Engineer: The site on GldH, a gliding motility lipoprotein from Bacteroidota, mixes aromatic side chains with polar and charged ones. How does a binder cover the rings without stranding groups that need water or a hydrogen bond?

The target sequence is: MRTLLLAFFLVPLLSYSQNASTNSLSANYEKLTTEWQQMHDQNGILIYVKKSDCNRPQDGIFQEMILLKIINTTQYDLTISWDLLLWYNAELWTRLPVRPENNHQIVLMGGELLEGSCDNKSGYYSALMFFSRFLNYDDKPEMTKFELININISRYEK

The starting 88-residue minibinder is: MEEKIYRIRMGEGAKISKDRVEYGIEKVARLSPGFKEFAKKLEVEQKGDSVELRADNVIIIFEDVEATFLLPALYLAFQIYKEVKAEQ

Co-folded model of the target and the binder:
């Protein structure tokens, strides 16, 4: 058997990806792009991530944000919750132990999606969007990592 | 000197407290050396559901600022302060 299986030395990548926690999402900033990328799949809930410029020039606000898109591919009405952890300049911003202010929750009917946007069209403003960096300043905090931890999926009952 | 009042709104949801704002000020001062000098001038006061930040004659009111957006709100307050001082 020649070194032909060396061509699949995606194995280190596969090993790390397959060993990622099933109820958490970890994202280093340098891996993020301006296009939606699927970064998590948990029991039929898909989470997509992108960077976006969210500017309000009339207020002097020029910011890059992280946007989430969350898709419920199941037939069930679900509540999805998580805790958000944020790192800026390689330092953890989020206070530990995790507080209610770090917890986010959405409700997704079966087959529904919610897409974060700069305009807060979903009504889940802070759950689907969070700060990355300023676009117009020097000497600024810059996101280096974020995590969604304790991703919990349960049946939604009215 | 006339007081200059600005209002910042970032997010919709749980209101932020004075104690959380003060913790955030300390964290931003570590992330941004320029902010550290601004932080020394700040007086923070809870005003009902709002948090008021005062530095000299500049008053910045955090209305509807969620904890998720505290960092950018604090930095925006810093930039507003600098712009006001540059004009005086």
């Amino acid at each position: 058997m020649r070194t032909l299986l060396l061509a699949f030395f995606l194995v280190p990548l596969l090993s790390y990806s397959q060993n990622a926690s099933t109820n958490s999402l970890s994202a280093n900033y340098e891996k993020l792009t301006t296009e939606w990328q699927q970064m998590h799949d948990q029991n039929g809930i898909l989470i997509y991530v992108k960077k976006s410029d969210c500017n309000r020039p009339q207020d002097g606000i020029f910011q890059e944000m992280i946007l989430l898109k969350i898709i419920n591919t199941t037939q069930y009405d679900l509540t999805i919750s998580w805790d958000l952890l944020l790192w800026y300049n390689a330092e953890l911003w989020t206070r530990l132990p995790v507080r209610p202010e770090n917890n986010h929750q959405i409700v997704l009917m079966g087959g529904e999606l919610l897409e974060g946007s700069c305009d807060n069209k979903s009504g889940y403003y802070s759950a689907l969007m969070f700060f990355s960096r300023f676009l117009n300043y020097d000497d600024k905090p810059e996101m280096t990592k974020f995590e969604l931890i304790n991703i919990n999926i349960s049946r939604y009952e009215k | 000197m006339e007081e200059k009042i600005y209002r910042i709104r970032m997010g919709e949801g749980a209101k932020i407290s004075k104690d959380r704002v003060e913790y955030g000020i300390e964290k931003v001062a570590r992330l941004s050396p320029g902010f550290k000098e601004f932080a020394k001038k700040l007086e923070v006061e809870q005003k009902g559901d709002s948090v008021e930040l005062r530095a000299d004659n500049v008053i910045i009111i955090f209305e509807d600022v969620e904890a998720t957006f505290l960092l950018p709100a604090l930095y925006l307050a810093f930039q507003i302060y600098k712009e006001v001082k540059a004009e005086q």

Analyst: Every structure and binding effect we discuss is computed, not measured. Each round is compared with the parent, the best design so far. Replacements are always in the binder, and the residues they touch are the target's.

Engineer: Pro33 grazes target Asp139, and Glu66 hydrogen-bonds to Ser126. Is Pro33 to Lys with Glu66 to Asp an upgrade?

Analyst: No, more of a predicted sidegrade, so the parent stays. Lys33 hardly reaches Asp139 either, and the shorter Asp66 keeps the bond, so little seems to change.

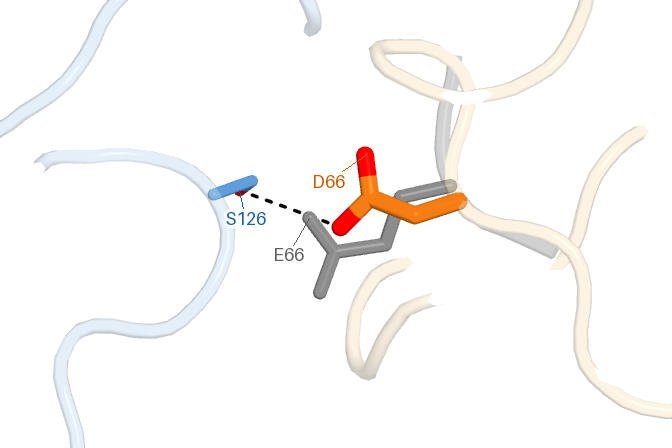
Glu66 to Asp, with the old side chain gray, the new one orange and target Ser126 blue. Dashes in these pictures mark polar contacts in a single prediction; some don't hold up in repeat predictions, and the text doesn't count them.

Engineer: Arg9 brushes target Arg56, Glu66 bonds to Ser126, Leu70 rests on Trp93 and Leu76 on Ile61. Do Arg9 to Met, Glu66 to Tyr, Leu70 to Phe and Leu76 to Ile raise, lower or preserve binding?

Analyst: They preserve predicted binding, and none is kept. Tyr66 lies against Tyr125 and Ser126, and Ile76 adds Phe134, but Phe70 only skims Trp93 and Met9 has no steady partner. Gains and losses may cancel.

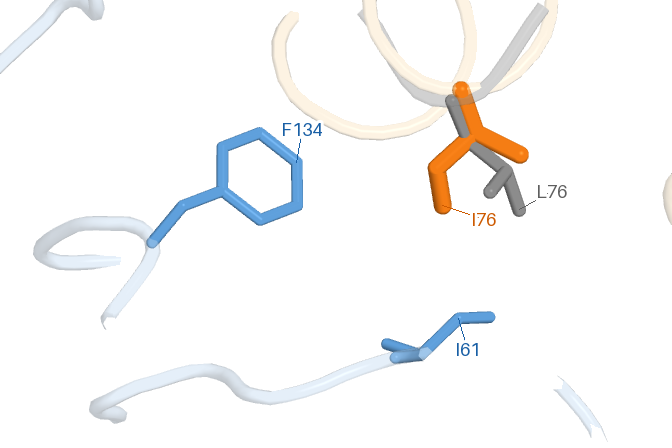
Leu76 to Ile, with target Ile61 and Phe134.

Engineer: I only have budget for improvements. Pro72 sits against target Phe131 and Phe134, and Leu76 against Ile61, both from the binder's third helix. Does Pro72 to Tyr with Leu76 to Phe qualify?

Analyst: It doesn't; predicted binding falls sharply. Tyr72 extends to Ile61 and Gln63, but Phe76 loses contact, and binder Tyr75 leaves Tyr137 and Lys140. The added rings probably crowd this face of the helix.

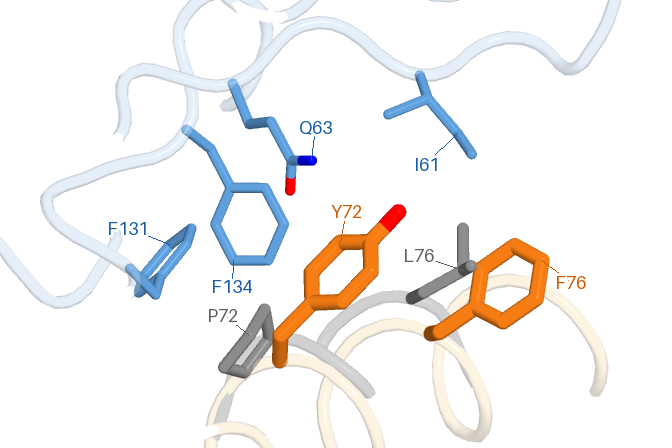
Pro72 to Tyr and Leu76 to Phe, with target Ile61, Gln63, Phe131 and Phe134.

Engineer: Arg30, in the first helix, forms a salt bridge with target Glu91, while Glu66 bonds to Ser126. Does Arg30 to Leu with Glu66 to Asp hurt or help?

Analyst: Neither, as modelled, so the parent stands. Asp66 holds its bond and Leu30 has no lasting contact. The bridge appears dispensable, perhaps because water competes well for those charges.

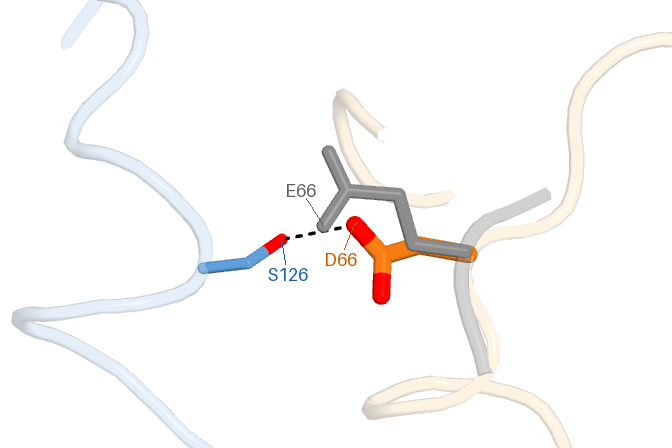
Glu66 to Asp, beside target Ser126.

Engineer: In the binder's loops, Ser32 hydrogen-bonds to target Asp139 and Ala67 touches Glu101. Is Ser32 to Lys with Ala67 to His an upgrade?

Analyst: No, a computed sidegrade, and neither is kept. Lys32 makes a salt bridge with Asp139, and His67 adds a hydrogen bond to Asn102. These may only repay the cost of shedding water.

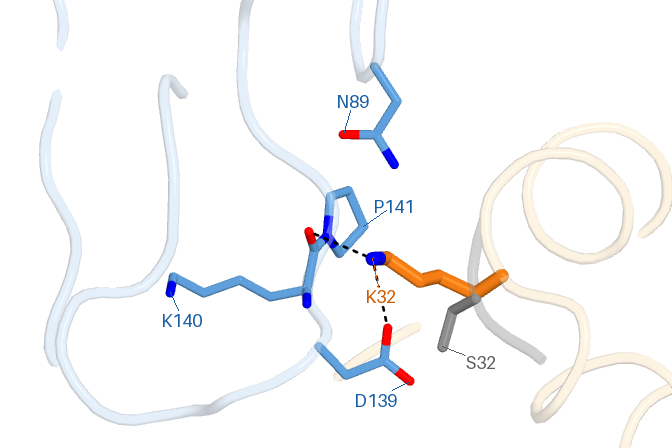
Ser32 to Lys, with target Asn89, Asp139, Lys140 and Pro141.

Engineer: Gly24, in the first helix, just reaches target Trp93, and Gln79, in the third, leans on Tyr137. Do Gly24 to Lys and Gln79 to Ala raise, lower or preserve binding?

Analyst: They lower it greatly in the prediction. Lys24 lies on Trp93 and bonds to its backbone, and Ala79 still touches Tyr137. However, binder Leu70 loses Trp93, and binder Tyr75 loses Tyr137 and its bond to Asp139. The lysine may wedge the surfaces apart, though either replacement could be responsible.

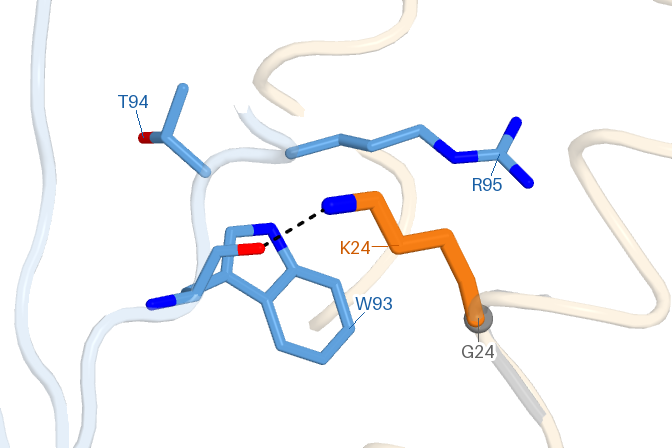
Gly24 to Lys, with target Trp93, Thr94 and Arg95.

Engineer: Further along the first helix, Val28 meets target Trp93, while Leu31 contacts Tyr88, Asn89 and Glu91. Does Val28 to Lys with Leu31 to Tyr earn a place in my budget?

Analyst: It doesn't; expected binding drops steeply. Lys28 merely grazes Trp93, Tyr31 retains only a faint touch on Glu91, and binder Arg30 loses its bridge. This patch seems to prefer aliphatic side chains to a charge or a broad ring.

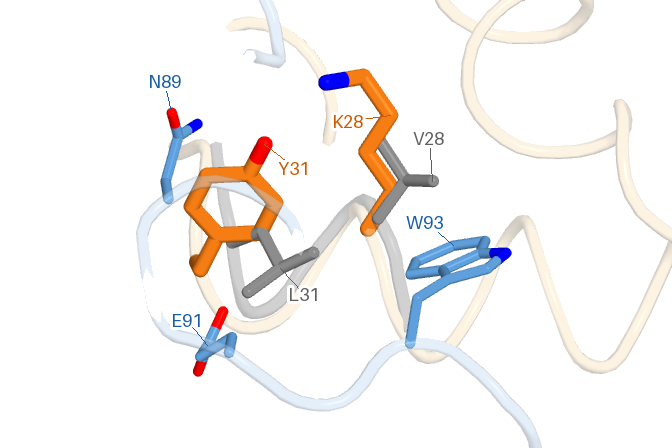
Leu31 to Tyr and Val28 to Lys, with the old binder laid onto the new pose beside target Asn89, Glu91 and Trp93.

Engineer: Tyr75 nestles among target Phe134, Tyr137, Lys140 and Pro141, bonding to the backbone of Asp138 and Asp139. Glu66 bonds to Ser126. Does Glu66 to Leu with Tyr75 to Asn hurt or help?

Analyst: It hurts predicted binding badly. Leu66 still touches Ser126, but Asn75 keeps only Phe134. The likely cause is that a small amide cannot cover the target loop as the ring does.

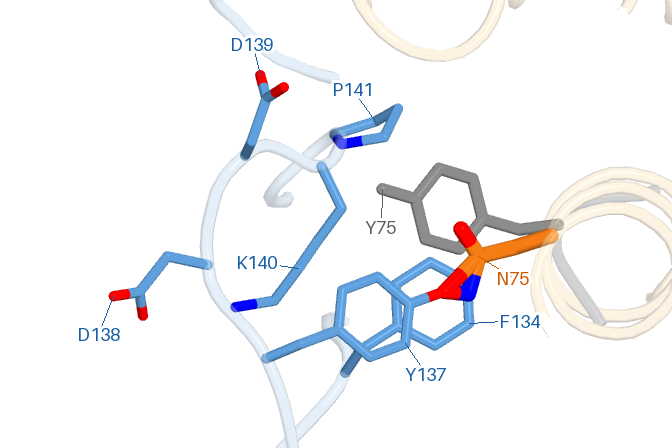
Tyr75 to Asn, with target Phe134 and Tyr137 through Pro141.

Engineer: In the third helix, Leu76 touches target Ile61 and Glu83 has no steady partner. Is Leu76 to His with Glu83 to Lys an upgrade?

Analyst: Yes, a predicted upgrade, and both enter the parent. His76 stays on Ile61, Lys83 has no steady partner either, and binder Leu71 gains Phe134. The helix may seat better, but the contacts don't say which replacement matters.

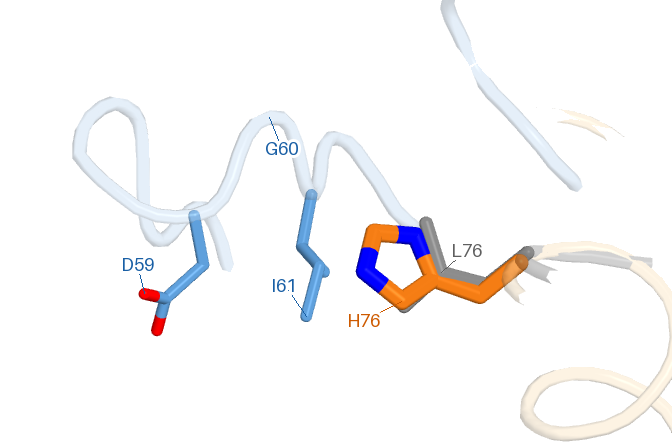
Leu76 to His, with target Asp59, Gly60 and Ile61.

Engineer: In this parent, Val28 touches target Trp93 and Ser32 bonds to the Asp139 backbone. Do Val28 to Trp and Ser32 to Ala raise, lower or preserve binding?

Analyst: They lower computed binding. Trp28 spans Trp93 and Pro141, but binder Leu31 loses Pro141, binder Leu71 loses Phe134, and Ala32 gives up the bond. The indole may displace its neighbours, and the missing hydroxyl could contribute.

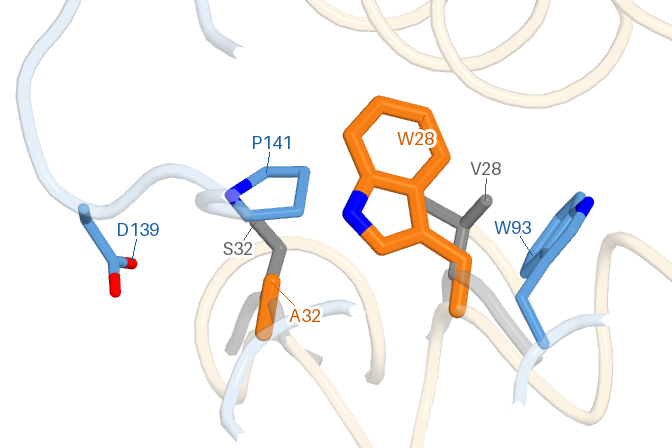
Val28 to Trp and Ser32 to Ala, with target Trp93, Asp139 and Pro141.

Engineer: Pro72 rests on target Phe131 and Phe134. Tyr75 now contacts Phe134, Tyr137 and Pro141, and bonds to the Asp139 backbone. Does Pro72 to Ala with Tyr75 to Phe qualify for the budget?

Analyst: It qualifies; predicted binding goes up, and both carry forward. Ala72 keeps both rings, Phe75 loses the bond but adds Lys140, and binder His76 gains a hydrogen bond to Tyr137. This suggests that the ring matters more than its hydroxyl, and that alanine fits the space proline leaves.

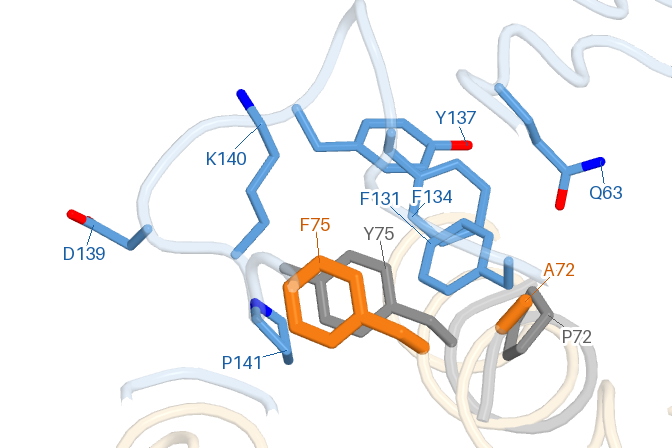
Tyr75 to Phe and Pro72 to Ala, with target Phe131, Phe134, Tyr137, Lys140 and Pro141.

Engineer: Met10 skims target Arg56, Ile61, Gln63 and Tyr125. Val28 touches Trp93, Ala67 touches Glu101, and loop residue Phe69 covers Met65, Tyr125, Ser126, Met129 and Phe130. Do Met10 to Leu, Val28 to Leu, Ala67 to Ser and Phe69 to Asn hurt or help?

Analyst: They help in the prediction, and all four join the parent. Leu10 settles on Ile61, Leu28 keeps Trp93, Ser67 bonds to the Glu101 backbone, and Asn69 bonds to Gln63 and Tyr125. Binder Thr68 gains a backbone-to-backbone bond with Phe131, and binder Asp19 a salt bridge with Arg95, though binder Glu12 and Glu66 lose their hydrogen bonds. Removing the ring may let the loop pair with polar groups, but no replacement earns the credit alone.

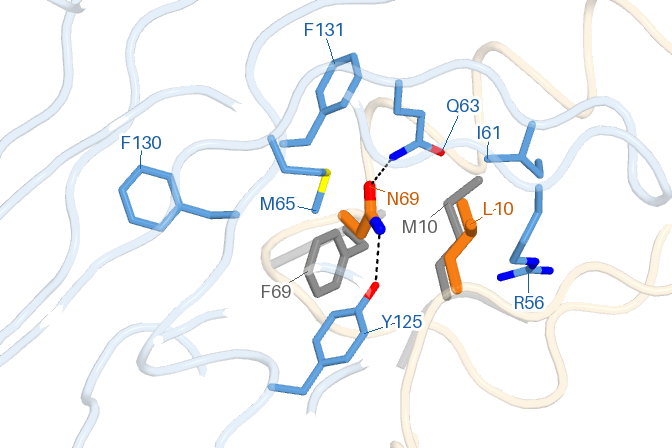
Phe69 to Asn and Met10 to Leu, with target Ile61, Gln63, Met65, Tyr125 and Phe131.

Engineer: Leu10 now meets target Ile61, Glu12 meets Asn120 and Tyr125, and Arg20 pairs with Glu101. Leu71 sits among Tyr88, Trp93, Phe131, Phe134 and Pro141. Are Leu10 to Ile, Glu12 to Ala, Arg20 to Ile and Leu71 to Trp an upgrade?

Analyst: No, a large predicted downgrade. Ile10 loses Ile61, Ala12 loses Asn120, Ile20 trades its salt bridge for contact with Arg95, and Trp71 loses Phe134. Tryptophan may overfill the aromatic cluster, although the other losses could matter as much.

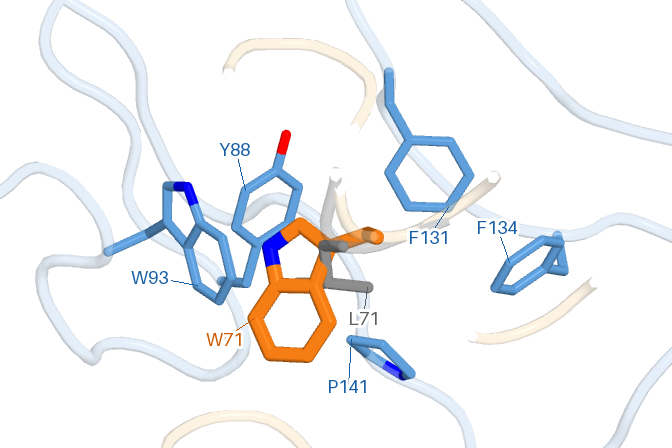
Leu71 to Trp, with target Tyr88, Trp93, Phe131, Phe134 and Pro141.

Engineer: Tyr6, in the first strand, has no steady partner. Glu12 touches target Asn120 and Tyr125, Tyr23 touches Arg95, and Glu66 touches Tyr125 and Ser126. Do Tyr6 to Phe, Glu12 to Lys, Tyr23 to Asp and Glu66 to Pro raise, lower or preserve binding?

Analyst: They lower modelled binding. Phe6 stays clear and Asp23 keeps Arg95, but Lys12 only brushes Tyr125, and Pro66 only brushes Ser126. Looser contact from both loops is a plausible cause.

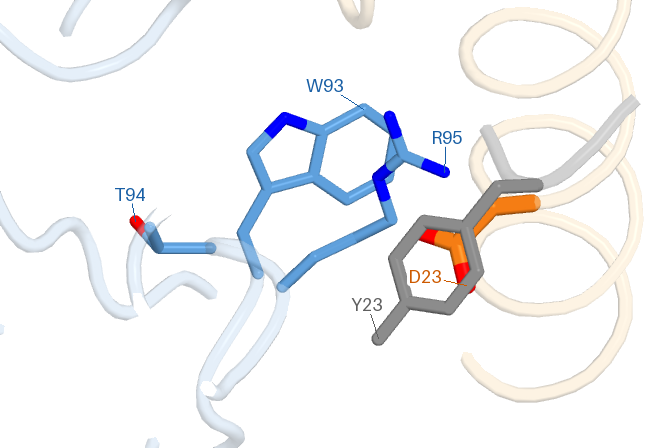
Tyr23 to Asp, with target Trp93, Thr94 and Arg95.

Engineer: Arg20 pairs with target Glu101, Glu66 lies on Tyr125 and Ser126, Ala72 on Phe131 and Phe134, and Gln79 on Tyr137. Do Arg20 to Ile, Glu66 to Thr, Ala72 to Arg and Gln79 to Glu merit the budget?

Analyst: They don't; predicted binding goes far down. Ile20 loses the bridge, Thr66 loses Tyr125, and Glu79 keeps Tyr137. Arg72 reaches Met65 and bonds to Gln63, while binder Leu10 leaves Ile61 and binder Thr68 loses its backbone bond. As with tyrosine, bulk at 72 is a suspect, but so is the missing bridge.

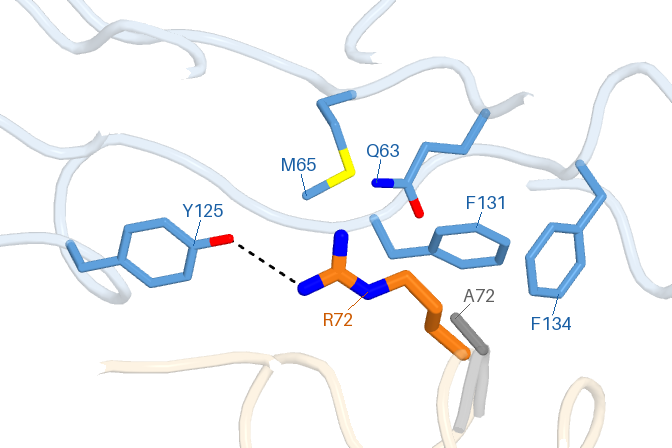
Ala72 to Arg, with target Gln63, Met65, Tyr125, Phe131 and Phe134.

Engineer: Glu12 contacts target Asn120 and Tyr125, and Phe75 contacts Phe134, Tyr137, Lys140 and Pro141. Does Glu12 to Arg with Phe75 to Leu hurt or help?

Analyst: It hurts severely, by the prediction. Arg12 bonds to the backbone of Asn120 and Lys121, yet Leu75 misses Tyr137, binder Leu71 loses Phe134 and Pro141, and binder Asn69 loses its bond to Gln63. Position 75 probably needs a ring's reach as well as hydrophobicity, though Arg12 may share the blame.

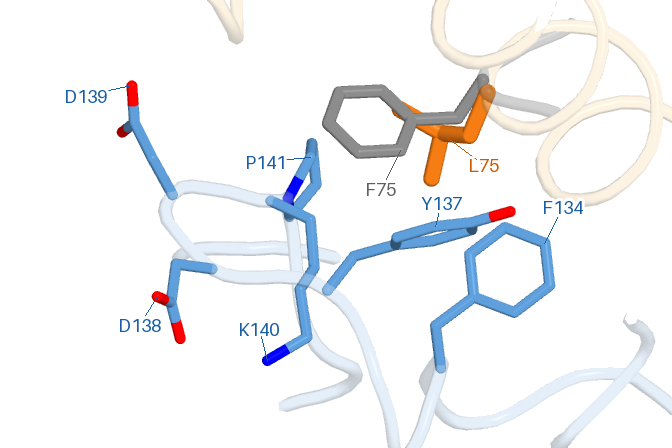
Phe75 to Leu, with target Phe134 and Tyr137 through Pro141.

Engineer: Tyr23 lies against target Arg95, and Ser32 now scarcely reaches Asp139. Is Tyr23 to Asp with Ser32 to Asn an upgrade?

Analyst: No, more of a sidegrade as computed, so the parent stays. Asp23 keeps Arg95 and Asn32 bonds to the Asp139 backbone, while hydrogen bonds elsewhere come and go. The ring at 23 appears dispensable, unless Asn32 offsets its loss.

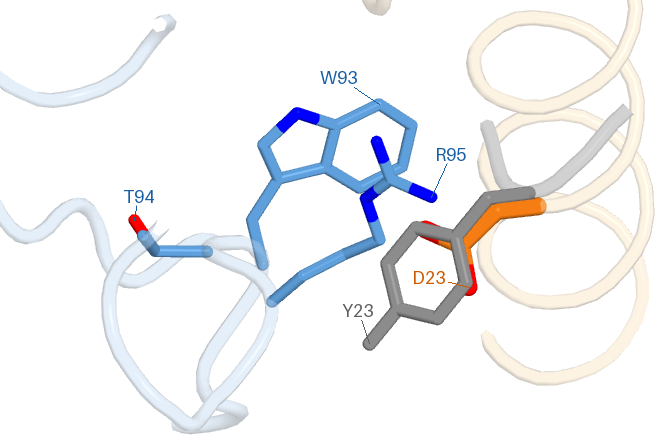
Tyr23 to Asp, beside target Trp93, Thr94 and Arg95.

Engineer: Which design comes out best?

Analyst: The one carrying Leu10, Leu28, Ser67, Asn69, Ala72, Phe75, His76 and Lys83. It is predicted to bind far better than the start, with a confidently modelled interface.

Its sequence is: MEEKIYRIRLGEGAKISKDRVEYGIEKLARLSPGFKEFAKKLEVEQKGDSVELRADNVIIIFEDVESTNLLAALFHAFQIYKKVKAEQ

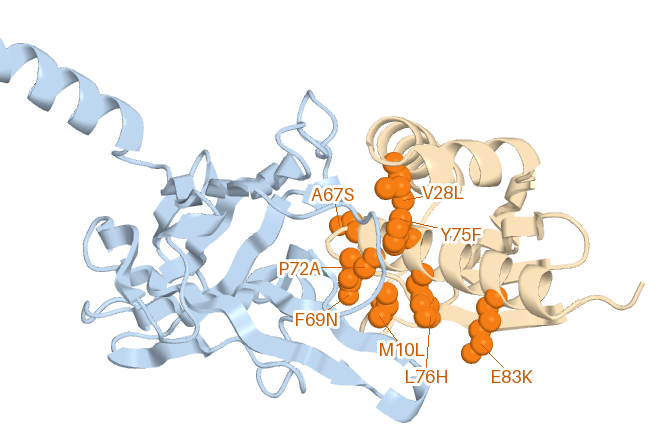
The whole final complex, with the target pale blue, the binder pale orange and side chains that differ from the start as orange spheres.

Engineer: What does this target want from a binder?

Analyst: Since the replacements come in groups, each preference is an inference. The predictions favor a closely fitted third helix: leucine at 71 among target Tyr88, Trp93, Phe131 and Phe134, a small residue at 72, and an aromatic ring at 75 spanning Phe134, Tyr137 and Pro141. Histidine at 76 suits the space between Ile61 and Tyr137.

Around that core, they favor aliphatic side chains at binder positions 28 and 31 against target Trp93, leucine at 10 against Ile61, and small hydrogen-bonding residues at 67 and 69. Binder Glu12 and Arg20 seem worth keeping, since every round replacing either fares worse, whereas 23, 30, 32 and 66 tolerate some change.

The predictions argue against bulk at binder positions 24, 71 and 72, lysine or tryptophan at 28, tyrosine at 31, and losing the ring at 75. A new contact seems to be worth little if making it unseats the hydrophobic core of the interface.